# Designing a minibinder for a barstar-domain protein

A surface that mixes acidic, aromatic and aliphatic groups poses a chemical problem: a binder must shield the oily parts from water while finding partners for any polar groups it buries. The target here, a barstar (barnase inhibitor) domain-containing protein from Bacillota, presents such a surface.

Target sequence: MRQIEQLDISYTTRENRCSVFVGVCKSQELFEQYWEKDYDLLHNEYIGFEMGVDFGINTYDEDFAIMIWRKNLTAKIDELVEDAEIFDIDALKRLHPDGLDRPYNAIIVLDRVSYDGSIQEVQNETFGYFKFLGVFDSLQ

Starting minibinder, 64 residues: MILYKEIVDTDDREIIVTIKENKRGREGYIIKVIELSDDDPVVIYFKFNRDLFLKYYKKYVLDQ

Co-folded model of the target and the binder:
Amino acid sequence: MRQIEQLDISYTTRENRCSVFVGVCKSQELFEQYWEKDYDLLHNEYIGFEMGVDFGINTYDEDFAIMIWRKNLTAKIDELVEDAEIFDIDALKRLHPDGLDRPYNAIIVLDRVSYDGSIQEVQNETFGYFKFLGVFDSLQ
Amino acid sequence: MILYKEIVDTDDREIIVTIKENKRGREGYIIKVIELSDDDPVVIYFKFNRDLFLKYYKKYVLDQ
Repeated sequence: MRQIEQLDISYTTRENRCSVFVGVCKSQELFEQYWEKDYDLLHNEYIGFEMGVDFGINTYDEDFAIMIWRKNLTAKIDELVEDAEIFDIDALKRLHPDGLDRPYNAIIVLDRVSYDGSIQEVQNETFGYFKFLGVFDSLQ
Repeated sequence: MILYKEIVDTDDREIIVTIKENKRGREGYIIKVIELSDDDPVVIYFKFNRDLFLKYYKKYVLDQ
């Protein structure tokens, strides 16, 4: 468990930017556990969600987040971002003109978070593989 | 605690809509879509964003 440092609050920005993550996670239950916040830990100034421990993210605003888990993996951007189109998909496609590097079954969109990209990918023995795809303009 | 649950069956899908209350009394929104031909679920979490939930509720439940 990592205690929250006095980190720059730019991870929760006033500009409408989204931090987008994708992953391979074997079950919806583990996926929910990965991003669900524990407010007792947050009240005691610890990073209160497993994804936050992995990527070094203090918190996110639940009112501005969407998470989607799928049973089947896909490397097609259009399939992966379906129902999470709250950010500039065309910008994501321009960064990956040949599609994604591997199939994924999960996406996490943290609106109003400008993650600095200090950790690009995580292999977590419990929760799976997760990768930061970038910061994009929000459409909300 | 589950505050609301709705199951909508169509010829090719089962849609399960759940509204949950978390430990601090805020609502979480979940839409689970199951393709009946191959049991291929998609689970969408709109944590506390009621507007996004209503958008996708319309897509999956109302605008079949």

All structures and effects on binding are computed predictions, plausible but unmeasured. Each variant is made from the parent, the best design so far, and mutations always refer to the binder. The starting design has no reliable placement on the target, so its contacts are unknown.

## 1. Positions 24, 45 and 48

Do p.Arg24Phe in a loop and p.Tyr45Arg and p.Phe48Trp in strand 4 improve predicted binding, or are they a liability?

Result: They are a predicted liability, and the parent stays. Rearranging rings and positive charge yields no dependable pose, so contacts cannot explain the decline.

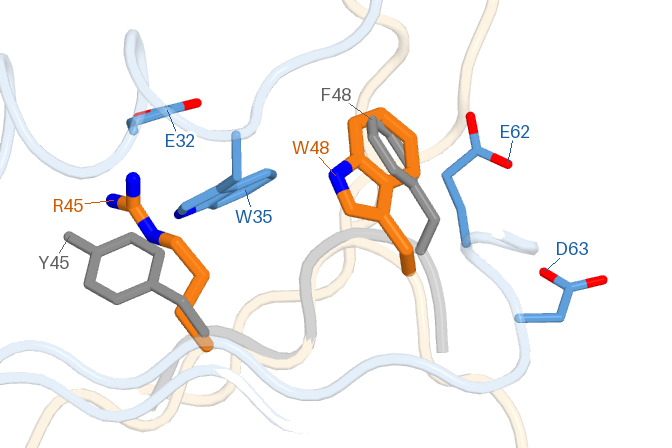
Mutations p.Tyr45Arg and p.Phe48Trp (old side chains gray, new orange) with target Glu32, Trp35, Glu62 and Asp63 (blue), the parent overlaid on the new pose. The close-ups each come from a single predicted structure, whose polar contacts are dashed; the text goes by what most predictions agree on, which may be fewer bonds.

## 2. Positions 56 and 59

In which direction do the helix mutations p.Tyr56Ile and p.Lys59Tyr push modelled binding?

Result: Downward, so both are dropped. The helix loses a charge and carries its tyrosine a turn further along, but its placement remains uncertain.

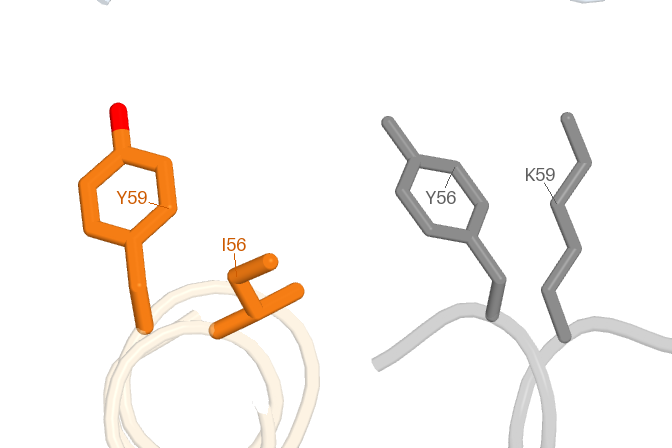
Mutations p.Tyr56Ile and p.Lys59Tyr, the parent overlaid on the new pose, with no target residue near enough to draw.

## 3. Positions 39 and 44

Are p.Asp39Tyr in a loop and p.Ile44Trp in strand 4 bad news for predicted binding?

Result: Yes, the prediction worsens, and neither is kept. The extra aromatic surface does not settle the binder anywhere.

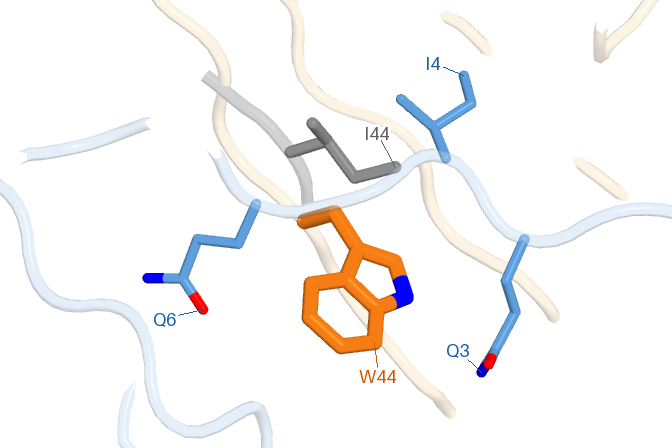
Mutation p.Ile44Trp with target Gln3, Ile4 and Gln6, the parent overlaid on the new pose.

## 4. Positions 26 and 43

How does a variant with p.Arg26Tyr in strand 3 and p.Val43Glu in strand 4 compare with the parent?

Result: It probably underperforms the parent and is discarded. The binder becomes more negative, but without a trustworthy pose the cause is unclear.

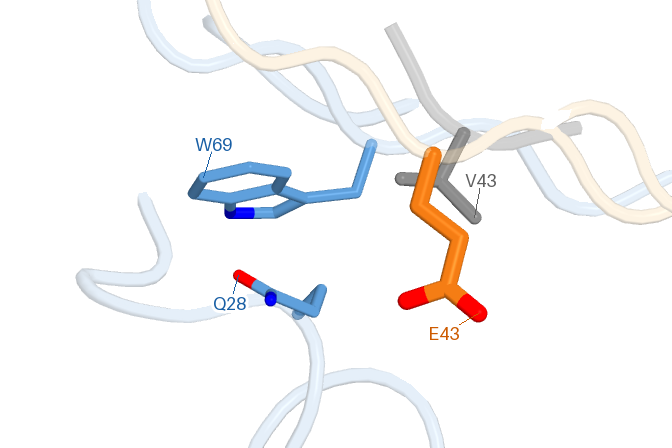
Mutation p.Val43Glu with target Gln28 and Trp69.

## 5. Positions 41, 45 and 46

Do p.Pro41Lys in a loop and p.Tyr45Phe and p.Phe46Gln in strand 4 help predicted binding or hinder it?

Result: Neither; the prediction is about the same, and the parent stays. With the binder still unplaced, this says little about what these positions tolerate in an interface.

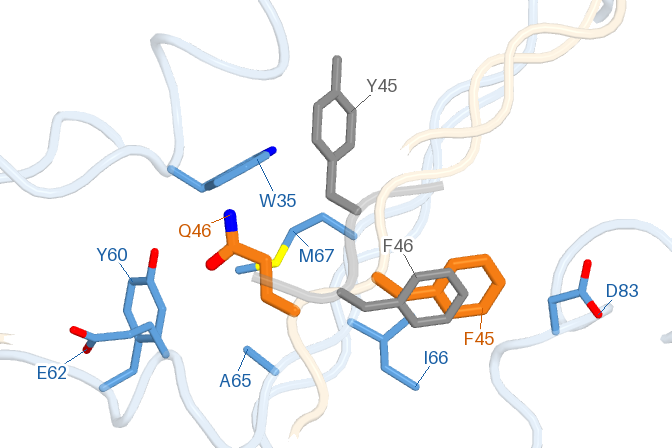
Mutations p.Tyr45Phe and p.Phe46Gln with target residues including Trp35, Ile66 and Met67.

## 6. Positions 45, 49 and 59

Which way do p.Tyr45Glu in strand 4, p.Asn49Gln in the following loop and p.Lys59Arg in the helix move computed binding?

Result: Downward, and none is retained. Trading a ring for a carboxylate is the sharpest chemical change, but no reliable contacts show whether it is responsible.

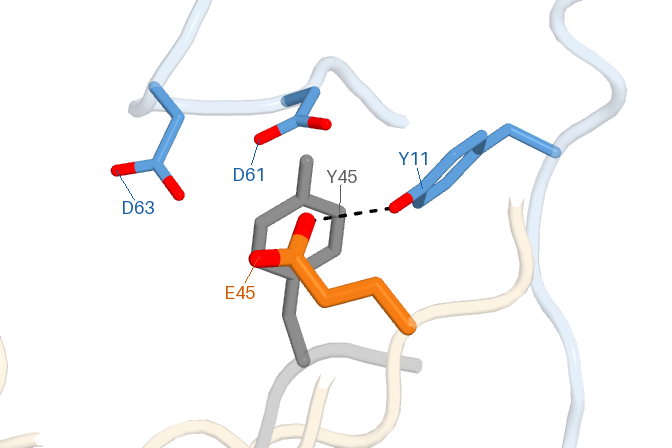
Mutation p.Tyr45Glu with target Tyr11, Asp61 and Asp63, the parent overlaid on the new pose.

## 7. Positions 43 and 49

Do p.Val43Ala in strand 4 and p.Asn49Trp in a loop spell bad news for modelled binding?

Result: Yes, it is expected to weaken, so the parent stands. No credible complex emerges to suggest why.

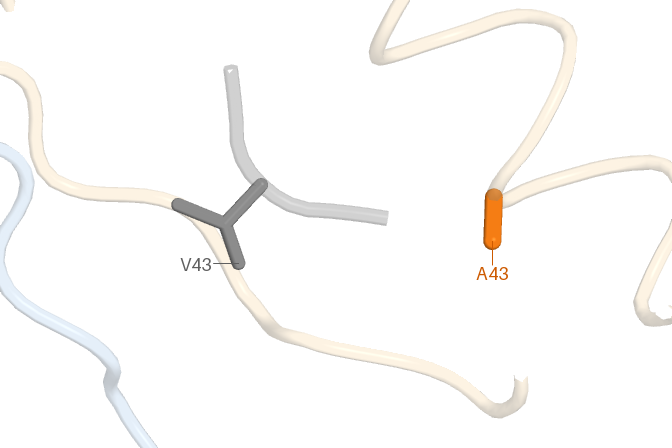
Mutation p.Val43Ala, the parent overlaid on the new pose, with no target residue within drawing range.

## 8. Positions 28 and 45

How does the binder fare against its parent with p.Gly28Leu in strand 3 and p.Tyr45Trp in strand 4?

Result: It probably outperforms the parent by a wide margin, and replaces it. A well-defined pose appears. Binder Trp45 nestles against target Phe31, Glu32, Trp35 and Met67, and its backbone hydrogen-bonds to that of Met67. Binder Leu28 rests on target Glu62.

The broad indole plausibly anchors strand 4 between a target helix and strand, as the tyrosine, phenylalanine and charged residues tried earlier may be unable to do. Leucine could also stiffen strand 3, so neither mutation earns sole credit.

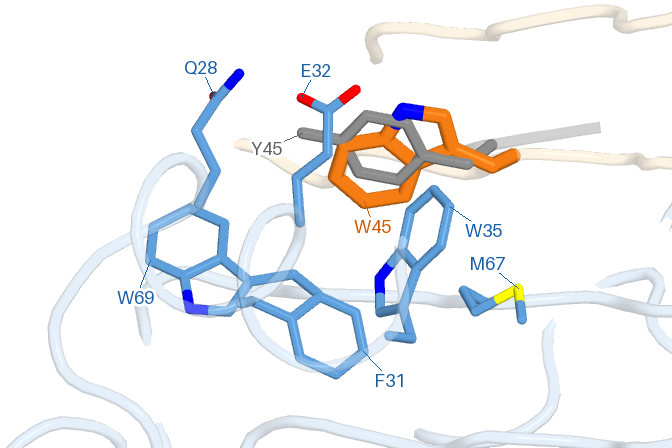
Mutation p.Tyr45Trp with target residues including Phe31, Glu32, Trp35 and Met67.

## 9. Positions 22 and 42

Binder Asn22 in strand 2 lies against target Tyr39 and hydrogen-bonds to it, while binder Val42 in strand 4 touches target Arg70 and Glu82. Are p.Asn22Trp and p.Val42Thr an improvement or a liability?

Result: They are a large predicted liability and are rejected. The pose becomes uncertain again. Threonine resembles valine in shape, so bulky tryptophan displacing a compact polar contact seems the likelier cause.

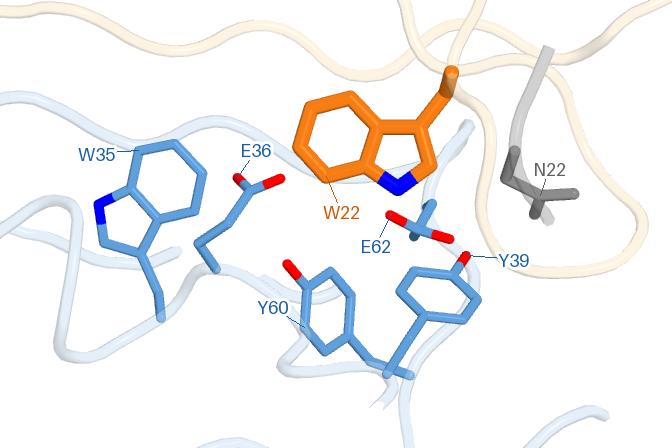
Mutation p.Asn22Trp with target residues including Trp35, Tyr39 and Glu62, the variant overlaid on the parent's pose.

## 10. Positions 25 and 40

Binder Gly25 in strand 3 has no lasting target contact. Its loop residue Asp40 forms a salt bridge with target Arg70 and hydrogen-bonds to target Asn72. In which direction do p.Gly25Met and p.Asp40Gln push predicted binding?

Result: Steeply downward, and the parent stays. The binder loses its defined placement. Glycine may permit a backbone shape that methionine resists, or glutamine may be too long for the loop's polar contacts.

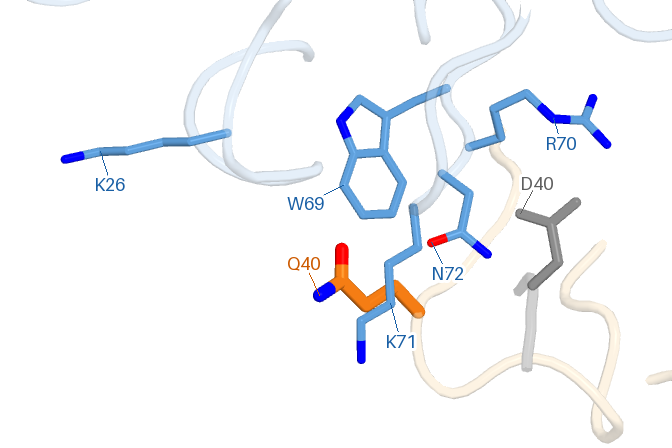
Mutation p.Asp40Gln with target residues including Arg70, Lys71 and Asn72, the variant overlaid on the parent's pose.

## 11. Positions 41 and 46

The binder's loop residue Pro41 touches target Lys71 and pairs with its backbone, and binder Phe46 in strand 4 covers target Ile66. Are p.Pro41Met and p.Phe46Gly bad news?

Result: Yes, very bad news for predicted binding, and both are dropped. Met41 keeps the backbone bond and leans on target Trp69, but Gly46 only grazes target Ala65. Despite new contacts elsewhere, binder Asn22 and Leu28 lose their packing and Asp40 its salt bridge. Glycine likely removes hydrophobic cover and loosens the strand.

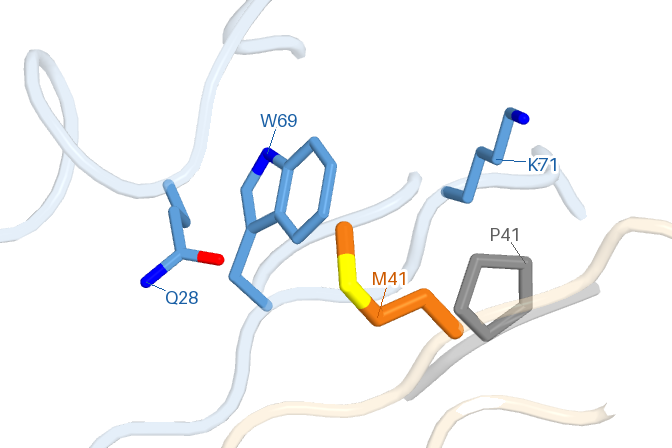
Mutation p.Pro41Met with target Gln28, Trp69 and Lys71.

## 12. Positions 26 and 40

Binder Arg26 in strand 3 forms salt bridges with target Asp61 and Asp63, while binder Asp40 engages target Arg70 and Asn72. How does a variant with p.Arg26Lys and p.Asp40Asn compare with the parent?

Result: It probably outperforms the parent, and both mutations carry forward. Lys26 keeps the bridges. Asn40 gives up the bridge to target Arg70 but still touches target Asn72 and bonds to its backbone. Size may matter more than charge here, though the contacts do not explain the gain.

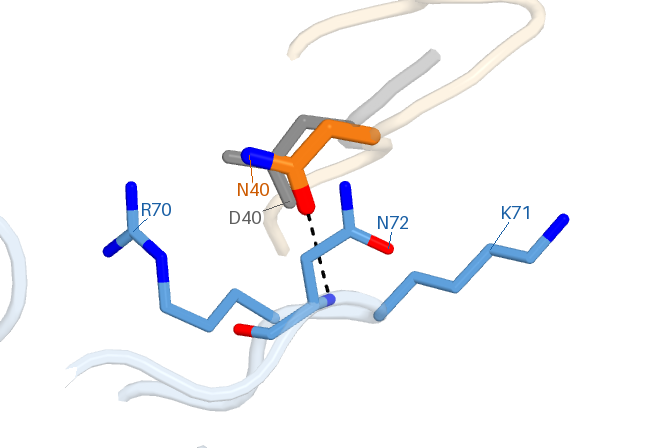
Mutation p.Asp40Asn with target Arg70, Lys71 and Asn72.

## 13. Positions 35 and 48

Binder Glu35 in strand 3 sits near the like charge of target Glu82, and binder Phe48 in strand 4 presses on target Ile66 and Ile86. Do p.Glu35Ala and p.Phe48Lys improve computed binding or impair it?

Result: They impair it severely in the model, so the parent remains. Neither new residue holds a target contact. Salt bridges appear elsewhere, but binder Lys26 loses target Asp61. Replacing a hydrophobic ring with a charge probably costs more than relieving the repulsion returns.

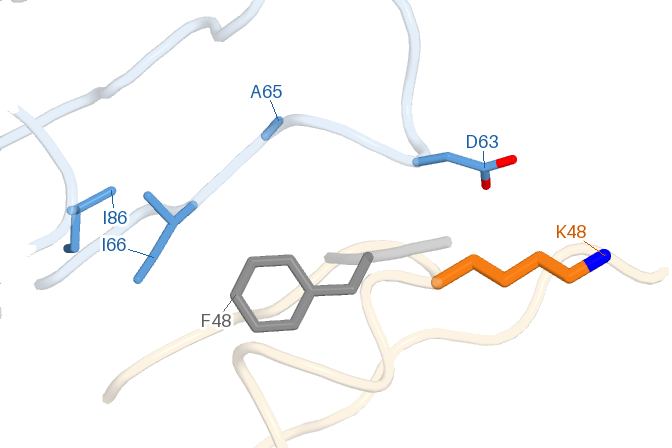
Mutation p.Phe48Lys with target Asp63, Ala65, Ile66 and Ile86.

## 14. Positions 6 and 44

Binder Glu6 in strand 1 makes no persistent contact, whereas Ile44 in strand 4 meets target Ile68 and Glu82. Which way do p.Glu6Gln and p.Ile44Thr push predicted binding?

Result: Nowhere; it stays roughly put, and neither is adopted. Gln6 remains uninvolved and Thr44 still touches target Ile68, suggesting that a smaller branched residue suffices. Binder Lys47 gains a salt bridge to target Glu62, while binder Tyr60 loses its hydrogen bond to target Asp83.

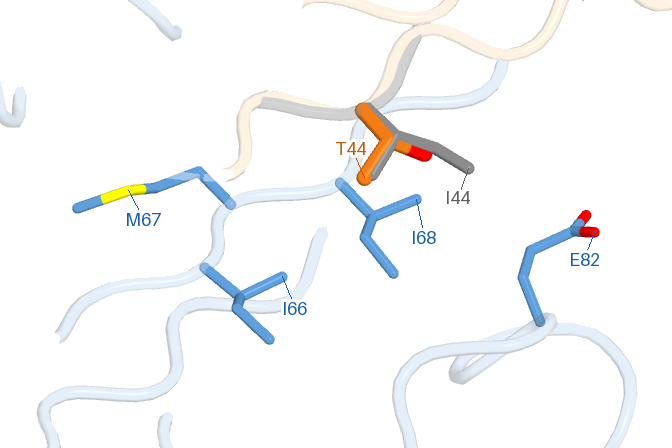
Mutation p.Ile44Thr with target Ile66, Met67, Ile68 and Glu82.

## 15. Positions 24, 42 and 48

The binder's loop residue Arg24 lies on target Tyr39. In strand 4, Val42 touches target Arg70 and Glu82, and Phe48 target Ile66 and Ile86. Are p.Arg24Leu, p.Val42Thr and p.Phe48Leu bad news?

Result: No, they are good news for predicted binding, and this variant becomes the parent. Leu24 keeps target Tyr39, Thr42 keeps target Arg70, and Leu48 shifts to target Phe64. Binder Lys47 gains a hydrogen bond to target Tyr60.

The leucines may suit these aromatic partners, although no mutation is isolated. Threonine's presence here adds to the suspicion that tryptophan caused the loss in variant 9.

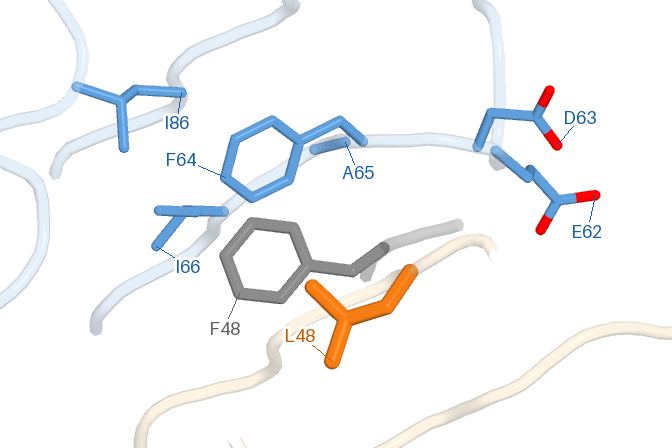
Mutation p.Phe48Leu with target residues including Phe64, Ile66 and Ile86.

## 16. Positions 22 and 48

Binder Asn22 hydrogen-bonds to target Tyr39, and binder Leu48 rests on target Phe64. How does a variant with p.Asn22Gln and p.Leu48Ile measure up to the parent?

Result: It probably falls far short and is discarded. Gln22 bonds to target Glu62 instead, and Ile48 merely brushes target Glu62, Asp63, Ala65 and Ile66. Although contacts form elsewhere, binder Lys47 loses its bond to target Tyr60 and its packing on target Met67. A longer amide or a relocated branch may be enough to disturb the fit.

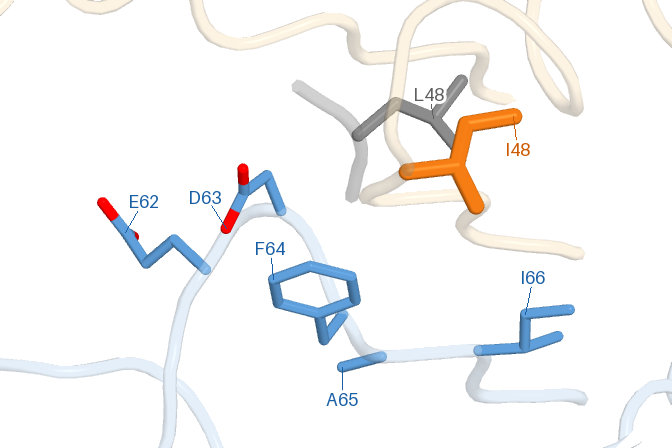
Mutation p.Leu48Ile with target Glu62 through Ile66.

## 17. Positions 39, 40 and 52

In the binder's loop, the Asp39 backbone bonds to target Asn72, and Asn40 bonds to the target backbone at Lys71 and Asn72. In its helix, Leu52 touches target Phe64. Are p.Asp39Glu, p.Asn40Glu and p.Leu52Trp an asset or a liability?

Result: They are a major predicted liability, and none is kept. Glu39 preserves the backbone bond, but Glu40 scarcely reaches target Asn72. Trp52 leaves target Phe64 to touch and hydrogen-bond to target Gln140. Either the lost loop bonds or the displaced helix contact could account for the drop.

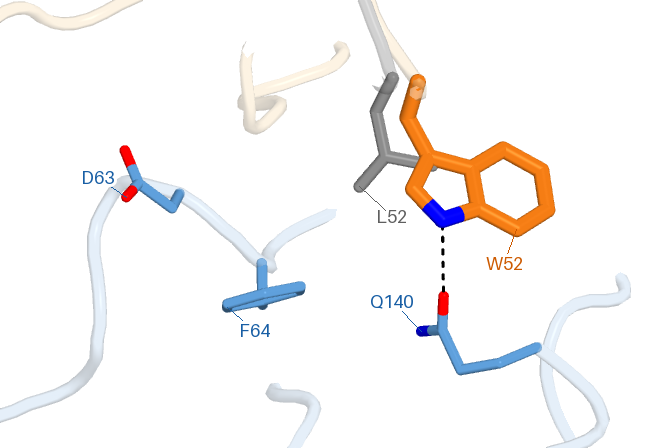
Mutation p.Leu52Trp with target Asp63, Phe64 and Gln140.

## 18. Positions 39, 44 and 52

Binder Asp39 bonds through its backbone to target Asn72, Ile44 meets target Ile68 and Asp83, and Leu52 touches target Phe64. In which direction do p.Asp39Asn, p.Ile44Tyr and p.Leu52Met push modelled binding?

Result: Sharply downward, so the parent stays. Asn39 keeps its bond, and Tyr44 keeps its neighbours while adding a hydrogen bond to target Asp83. However, Met52 moves to target Gln140, and binder Leu48 also lets go of target Phe64. Lost packing plausibly outweighs the new bond, though this variant and the previous one both replace Asp39 too.

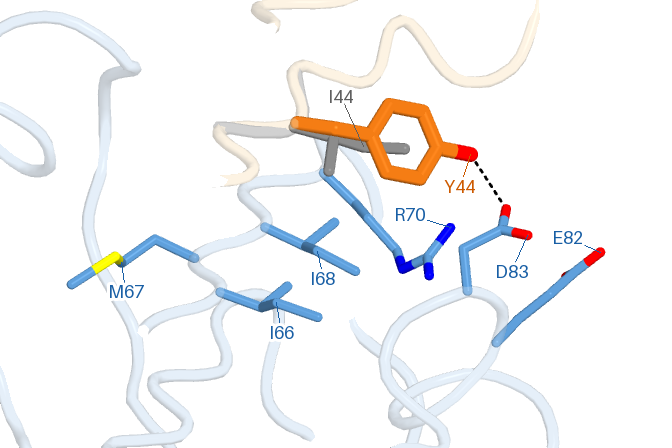
Mutation p.Ile44Tyr with target residues including Ile68, Glu82 and Asp83.

## What the target asks of a binder

The best design is variant 15, predicted to bind far better than the start. It carries p.Arg24Leu, p.Arg26Lys, p.Gly28Leu, p.Asp40Asn, p.Val42Thr, p.Tyr45Trp and p.Phe48Leu.

Final sequence: MILYKEIVDTDDREIIVTIKENKLGKELYIIKVIELSDDNPTVIWFKLNRDLFLKYYKKYVLDQ

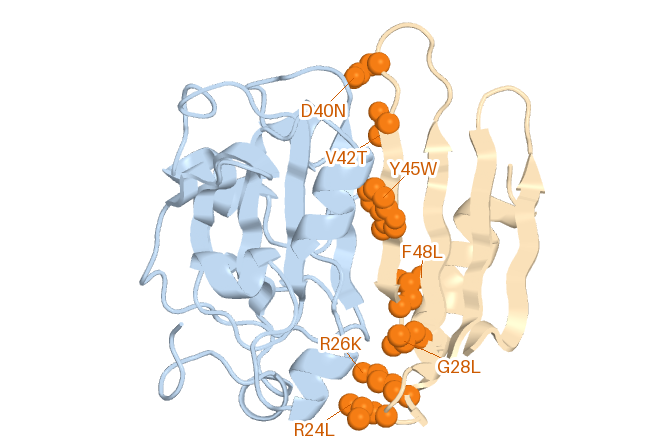
The whole final complex, with the target pale blue, the binder pale orange and side chains that differ from the start as orange spheres.

The predictions favor a binder that pairs strand to strand with the target. Binder Pro41, Val43, Trp45, Lys47 and Asn49 make backbone hydrogen bonds along the target from Lys71 to Asp63. On that frame, they favor tryptophan at 45 against target Phe31, Trp35 and Met67, phenylalanine at 46 over target Ile66, lysine at 47 beside target Tyr60 and Glu62, and leucines at 48 and 52 against target Phe64.

Around this core, the preferred binder has short amides at 22 and 40, for target Tyr39 and the backbone around target Asn72. Leucines at 24 and 28 meet target Tyr39 and Glu62, and lysines at 23 and 26 pair with target Asp40 and Asp63. Compact branched residues serve at 42 and 44.

Because mutations come in groups, the warnings are inferences. The predictions disfavor longer side chains at 22 and 40, large rings at 44, charge at 45, glycine at 46, lysine or isoleucine at 48, and replacements at 52 that abandon target Phe64.